A minibinder against a bacterial phosphotyrosine phosphatase domain

The target was a phosphotyrosine protein phosphatase I domain-containing protein from Pseudomonadota, and the sequence used may represent one domain of it.

Target sequence: MFNVLFLCTGNSKRSVMAEALLNHWGKGRFKAYSAGSHPKDSVSSDALTVLQNSKIPMEPPRTKSWDEFAQPGAPVMDFVITVCDKAKGEVCPVWPGQPMMAHWGVEDPQRVEGDDPLKQYKEVLRVLDTRIKLFTILPFEKLERLKLKQKLDAIGLERGNQDE

The site centered on a helical stretch of the target bearing T130, K133, L134 and I137. Around it lay W25, the N53–K55 segment, the loop residue P139, the helical lysines K122, K147 and K151, and an acidic C-terminal tail. The binder, 92 residues long, faced this surface with three β-strands.

Starting binder: GELERRALREQARFIRRVRREAGGRVTEESMERLAEEVERRLKENLPPDYLVKVFLGGELDGDDEYFQHTMVLFDPKTEEITYLKVTLKVLR

Folding the sequences together gives this model.
């Protein structure tokens, strides 16, 4: 079982989506968590809506401070992955257990006017879905740590584009 | 490449066979079992050290006319990952 922490400043949109996706696609092998440096009061209802519409289950979510995962007794993380650029530049806690760090930055989704107000949320979910599926195929036990880090970073550049 | 095209053909053939034998639709409860079966059969037709994972559903928009799935392969010799998204039209 691998523990994975997704970080974004507010812990209301992107990191929640990543948490839900990995808990879904990685069930039995991964346990995902999410947190923020400056958590918002609540998780975005739009993020929850796009997860529901894509049939990705999410247990009742709460926003969490990243400090919860640096405390004694917190789950020890194997990976810590930032999903927004702002979180990448913030001074984070020293994580117990020396997790592998990676950056999978993705744009902050906003509601838009028009036929599909959640278009940007769906796009973010799609990008994260692709990255998480790629992540779950990696043979963590067989790759040396530097190679695993290189693969993990390369996944963060993947957008799952439809251009053939 | 050729391995990916072969994997797609085997997957499509297997899914069509299962639908014929089951008399129609793949239920959500059975999708995990179908994904596991497709993974097993693809591994039988790929080099034995390839890693394969099949994801059914994840990106469906609720349209019952199309069956969508994702396949990820890892080639341990080249260390390349292949991501394939396949949509199959549901015939009635």
């Amino acid at each position: 079982m691998f523990n994975v922490l997704f970080l974004c400043t507010g812990n209301s949109k992107r990191s929640v989506m990543a948490e839900a996706l990995l808990n879904h696609w990685g069930k039995g092998r991964f346990k995902a968590y999410s947190a923020g440096s400056h958590p918002k009061d609540s998780v975005s209802s739009d993020a929850l809506t796009v997860l529901q519409n894509s049939k990705i289950p999410m247990e009742p979510p709460r926003t969490k401070s990243w400090d919860e995962f640096a405390q004694p007794g917190a789950p020890v993380m194997d990976f810590v992955i930032t999903v927004c650029d702002k979180a990448k530049g913030e001074v984070c806690p020293v994580w117990p257990g020396q997790p592998m760090m990676a950056h999978w930055g993705v744009e902050d989704p906003q509601r838009v006017e028009g036929d599909d107000p959640l278009k940007q949320y769906k796009e973010v979910l799609r990008v994260l879905d692709t990255r998480i599926k790629l992540f779950t195929i990696l043979p963590f036990e067989k790759l040396e740590r530097l190679k695993l880090k290189q693969k993990l970073d390369a996944i963060g550049l993947e957008r799952g584009n439809q251009d053939e | 490449g050729e391995l990916e095209r072969r994997a797609l053909r085997e997957q499509a053939r297997f899914i069509r066979r299962v639908r014929r034998e089951a008399g129609g639709r793949v239920t959500e409860e059975s999708m995990e079992r179908l994904a596991e079966e497709v993974e097993r059969r693809l591994k039988e037709n790929l080099p034995p050290d390839y890693l394969v994972k099949v994801f059914l559903g994840g990106e469906l928009d609720g349209d019952d006319e199309y069956f969508q799935h994702t396949m990820v392969l890892f080639d341990p010799k080249t260390e390349e990952i292949t991501y394939l998204k396949v949509t199959l039209k549901v015939l009635r």

All structures and effects on binding described here were computed by a predictive model, and none was measured. Each variant was made from, and compared with, the best design up to that point, called the template.

(1) F55V replaced a phenylalanine in the binder's first strand that had rested against target W25 and K133. Under F55V, the predicted affinity fell sharply, and the template was kept. The model could not place the variant on the target with confidence. A short, branched valine probably could not span the gap that the ring had filled between the tryptophan and the lysine.

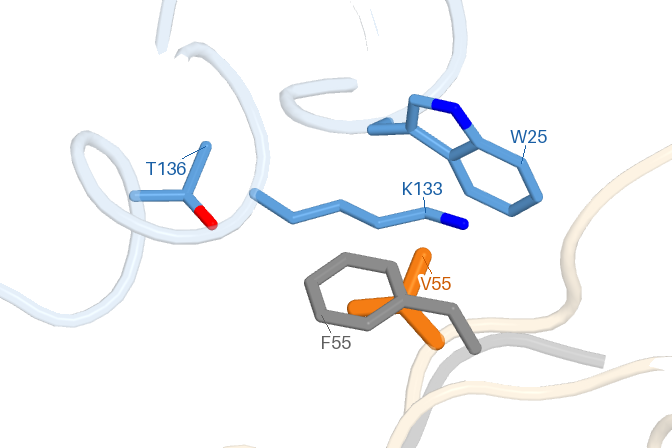
F55V overlaid on the earlier design's pose, with the old side chain in gray, the new one in orange and target W25, K133 and T136 in blue. Throughout, dashed lines are the polar contacts of just the one model drawn; a bond that most other predictions lack is treated as absent in the text.

(2) Q68F changed a second-strand glutamine that had no persistent contact with the target. After Q68F, the predicted affinity was much higher, and this variant became the template. F68 also stayed clear of the target, but binder L60 gained a backbone hydrogen bond with target N53, and binder D61 and E65 formed salt bridges with target K122 and K55, respectively. Binder Y83 ceased to pack against target K133. The effect was presumably indirect, perhaps through a steadier strand that positioned nearby residues.

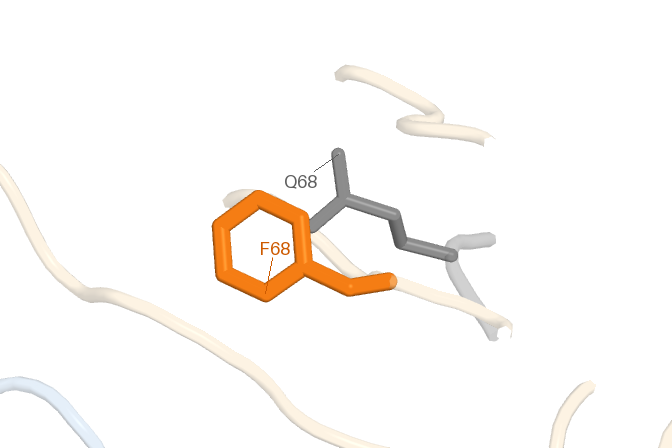
Q68F, with no target residue near enough to be drawn.

(3) V72Q put a polar amide in the second strand, where valine had packed against target I137. The variant was judged probably a far worse binder and was set aside. No reliable pose emerged. Burying glutamine against a hydrophobic patch would strip water from its amide without supplying replacement partners, a likely cause of the loss.

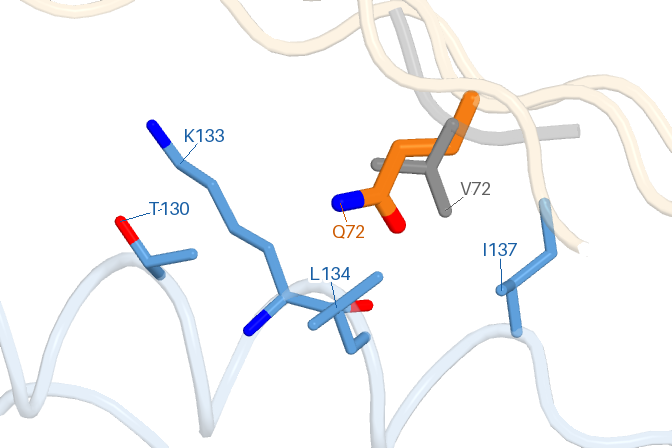
V72Q with target T130, K133, L134 and I137.

(4) E28R reversed a charge in the binder's second helix, where glutamate had only grazed target K55. The model indicated that binding deteriorated, so E28 stayed. The arginine brought positive charge close to that lysine, and repulsion was a plausible explanation. Elsewhere, binder D61 lost its salt bridge to target K122, while binder Y83 regained its packing against target K133.

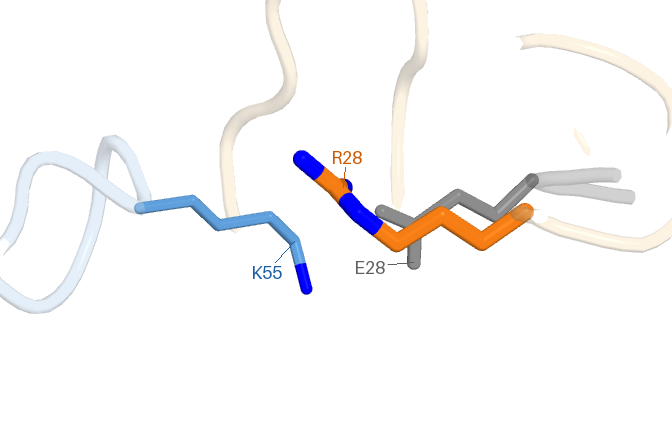
E28R with target K55.

(5) Y83F removed the hydroxyl from a third-strand tyrosine that had hydrogen-bonded to target T130 and packed against T130 and L134. Under Y83F, the computed affinity dropped steeply, and tyrosine was retained. The phenyl ring still lay against both residues and also met target K133, but the hydrogen bond was gone, as was the salt bridge from binder D61 to target K122. Packing alone seemed insufficient here, and the hydroxyl may have helped to fix the strand's position.

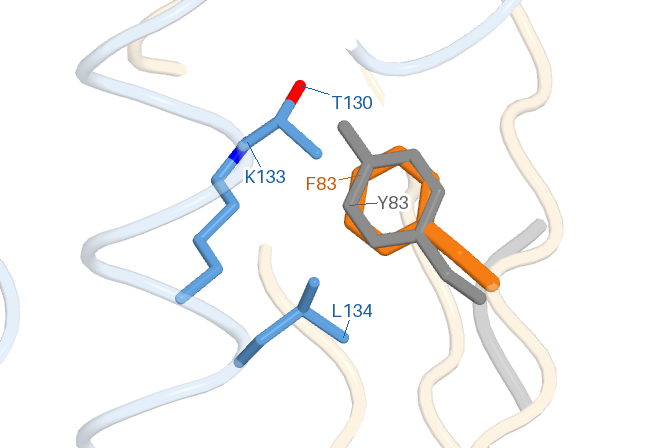
Y83F with target T130, K133 and L134.

(6) L60H altered a first-strand leucine whose backbone had hydrogen-bonded to the backbone of target N53. After L60H, the expected affinity was about the same, and the template stood. Histidine preserved the bond and added packing against target K55. Because the bond used main-chain atoms, it probably depended little on the side chain.

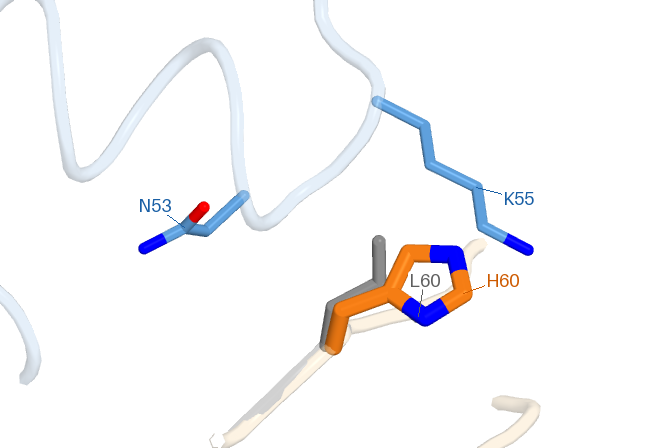
L60H with target N53 and K55.

(7) E79G removed the side chain of a third-strand glutamate. That residue had packed against target L143 and K147, formed a salt bridge with K147 and made a backbone hydrogen bond to K151. The variant was rated probably a much poorer binder and was dropped. Glycine made only marginal contact with K151, and the binder shifted on the target. Binder L51 left target I137, and the salt bridges from binder D61 and E65 broke. Such widespread changes suggested that position 79 anchored the pose, although glycine's flexibility may also have contributed.

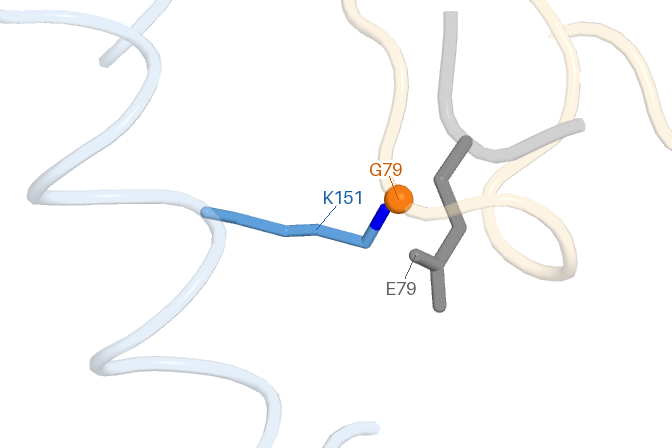
E79G with target K151, the earlier binder overlaid on the variant's pose.

(8) F55Y added a hydroxyl to the binder ring that lay against target W25 and K133. Binding was predicted to hold steady, and phenylalanine remained. Tyrosine kept both contacts and formed a hydrogen bond to target T136. The shared aromatic ring appeared to do the work, while the new bond perhaps only repaid the cost of taking the hydroxyl out of water.

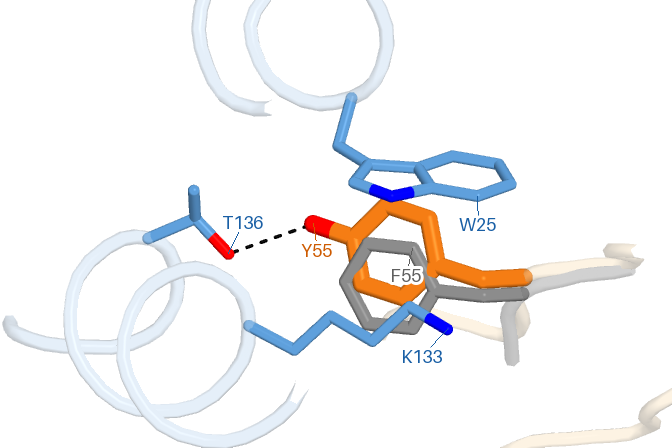
F55Y with target W25, K133 and T136.

(9) E79Q substituted a neutral amide for the binder carboxylate that had paired with target K147, beside L143 and K151. Under E79Q, the modelled affinity moved far downward, and the mutation was discarded. The variant had no dependable docking position. Since glutamine is nearly the same shape as glutamate, the result implied that a side chain of this size needed its charge to hold the lysine-rich patch.

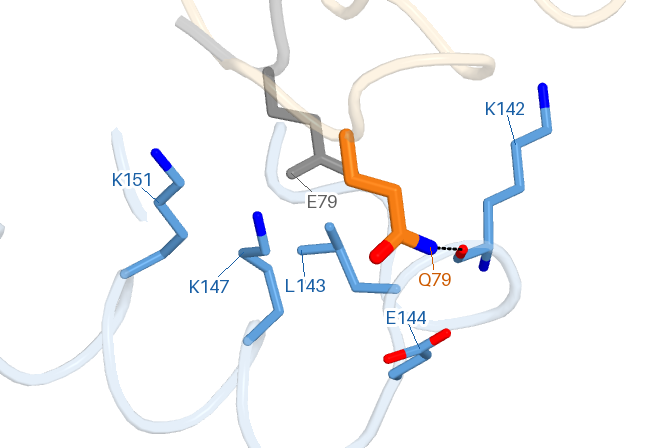
E79Q with target K142, L143, E144, K147 and K151.

(10) E79D kept the charge but shortened the binder side chain that had packed against target L143 and K147. After E79D, the predicted affinity was lower, though the loss was smaller than with glycine or glutamine, and E79 was kept. Aspartate preserved the salt bridge to K147 and the backbone hydrogen bond to target K151 but gave up the packing. Glutamate's extra methylene therefore seemed to supply useful reach and nonpolar contact.

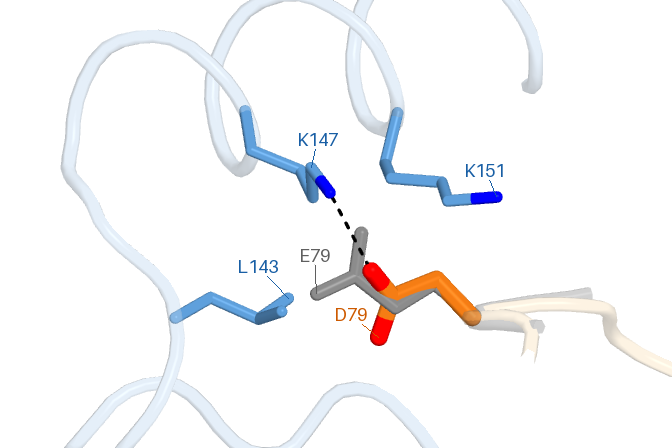
E79D with target L143, K147 and K151.

(11) H69F replaced a second-strand histidine that had made no lasting contact with the target. The variant was judged probably a better binder and became the template, which now carried Q68F/H69F. F69 made no lasting contact either. Binder F74, however, gained packing against target L138, and binder Y83 exchanged its hydrogen bond to target T130 for one to E158, against which it also packed. As at position 68, phenylalanine may have acted through the binder's own structure, though the contacts did not show how.

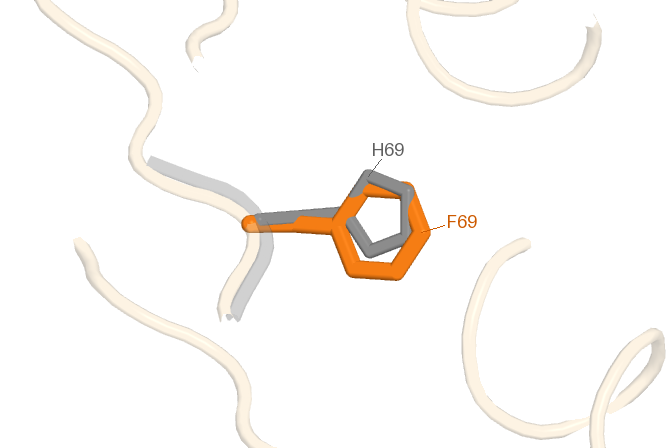
H69F, with no target residue close enough to appear.

(12) L60M exchanged a branched side chain for a flexible, unbranched one. In this template the leucine had packed against target K55, besides making its backbone bond to target N53. The prediction was that binding held steady, so leucine stayed. Methionine kept the bond but not the packing, and a backbone hydrogen bond between binder K85 and target E164 disappeared. Together with L60H, this suggested that the main chain mattered more here than the side chain.

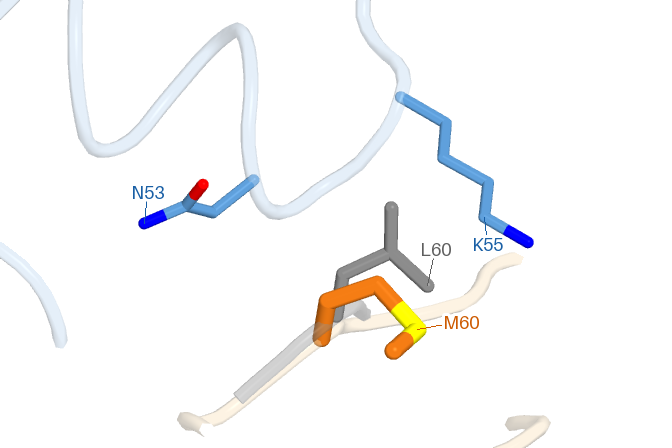
L60M with target N53 and K55.

(13) E80Q neutralized a third-strand glutamate that had only brushed target K151. Under E80Q, the computed affinity scarcely moved, and the template was unchanged. Glutamine made the same glancing contact. Unlike its neighbor E79, binder E80 had formed no salt bridge, which probably explained why its charge was dispensable.

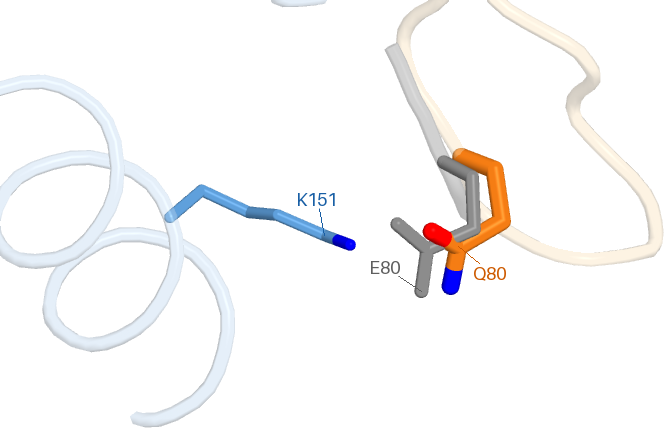
E80Q with target K151.

(14) E79W introduced a large aromatic group where the binder's glutamate had packed against target L143, paired with K147 and made a backbone hydrogen bond to K151. After E79W, the predicted affinity was essentially the same, and the mutation was not adopted. Tryptophan lost the salt bridge but kept the backbone bond and packed against all three residues. Lysine has a long hydrocarbon stem, and broad contact with those stems and the leucine apparently compensated for the charge. Glycine and glutamine, tested on the preceding template, had offered neither charge nor such a surface.

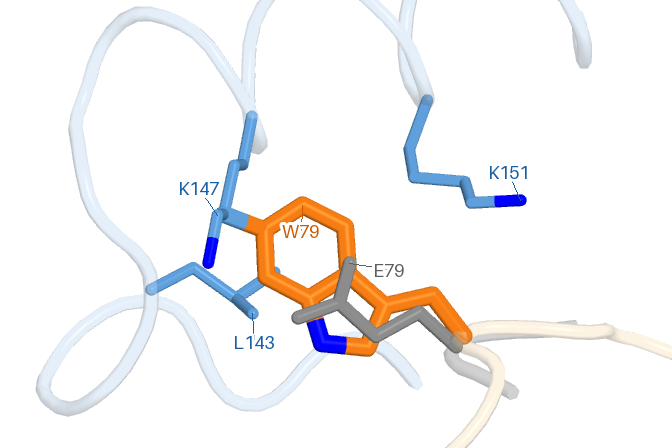
E79W with target L143, K147 and K151.

(15) F55L put an aliphatic side chain in place of the binder ring that had packed against target W25 and K133. The variant was rated probably a far weaker binder and was rejected. Leucine still touched both residues, but binder F74 and I81 lost contact with target L138, and binder E59 lost a salt bridge to target K122. Taken with the valine and tyrosine variants, this pointed to a need for a flat aromatic ring, which can lie against both a tryptophan and a lysine.

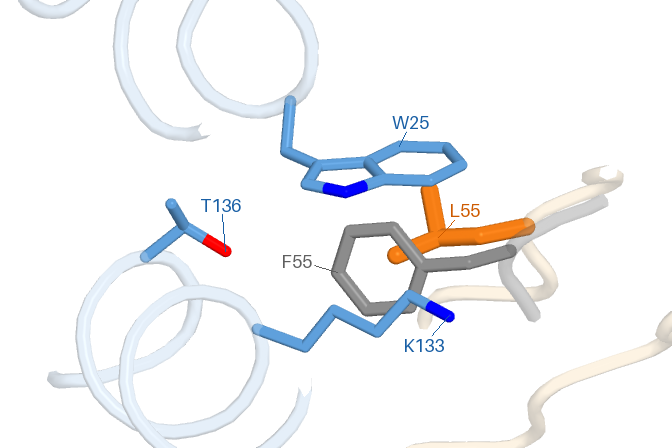
F55L with target W25, K133 and T136.

(16) F74Y added a hydroxyl to a second-strand ring that had packed against target I137, L138 and P139. Binding was expected to remain about level, and phenylalanine was retained. Tyrosine stayed on I137 and P139 but no longer met L138, and the backbone bond from binder K85 to target E164 was lost. The preserved ring contacts seemed sufficient, and the hydroxyl found no steady partner on the target.

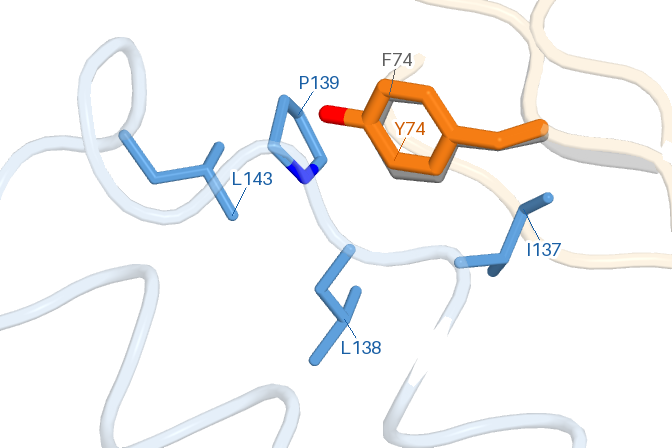
F74Y with target I137, L138, P139 and L143.

(17) K85E reversed the charge of a third-strand lysine whose backbone had hydrogen-bonded to that of target E164. Under K85E, the predicted affinity moved upward, and the variant became the template. The backbone bond switched to target D163, which also gained a salt bridge from R16 in the binder's first helix. However, E85 lay near the like charge of target D129, and binder E59 lost its salt bridge to target K122. A better-seated target tail may have outweighed these costs, but the contacts did not fully explain the gain.

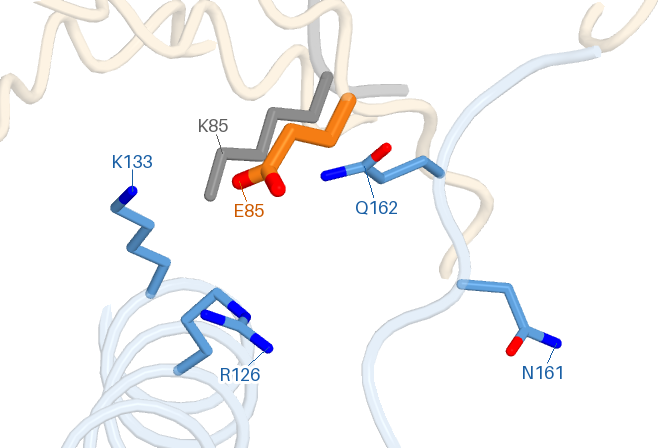
K85E with target R126, K133, N161 and Q162.

The best design overall was Q68F/H69F/K85E. It was predicted to bind far better than the starting binder, and its interface was modelled with confidence.

Final binder: GELERRALREQARFIRRVRREAGGRVTEESMERLAEEVERRLKENLPPDYLVKVFLGGELDGDDEYFFFTMVLFDPKTEEITYLEVTLKVLR

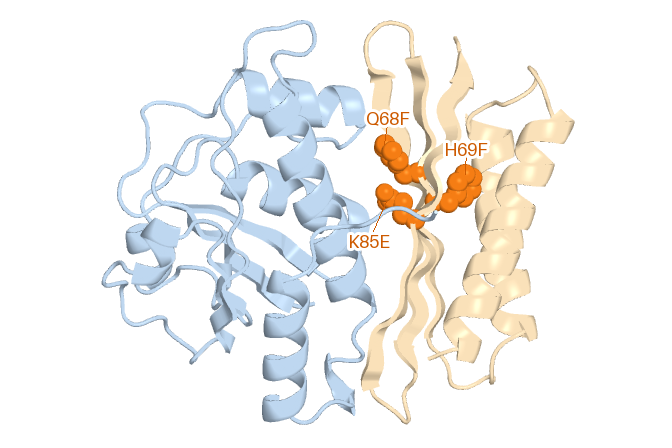
The final complex, with the target in pale blue, the binder in pale orange and the side chains changed from the start as orange spheres.

The predictions favored a binder that covered the target's hydrophobic patch, from L134 to P139, with nonpolar strand residues, here L51, V72, F74 and I81. Binder position 55 needed an aromatic ring, phenylalanine or tyrosine, against target W25 and K133. Position 83 favored tyrosine, whose hydroxyl engaged target T130 or E158. Position 79 needed either glutamate to pair with target K147 or tryptophan to pack broadly against L143, K147 and K151.

At the rim, the favored design set acidic binder residues against target lysines, with E28 and E65 at K55 and D61 at K122. Binder positions 60 and 80 tolerated the substitutions tested, and position 74 accepted either phenylalanine or tyrosine. Phenylalanines at 68 and 69 and glutamate at 85 were also favored, apparently through indirect effects. The changes to avoid, on these predictions, were valine or leucine at 55, a polar amide at 72, loss of the hydroxyl at 83, positive charge at 28, and a side chain at 79 that was shorter than glutamate or neutral without added bulk.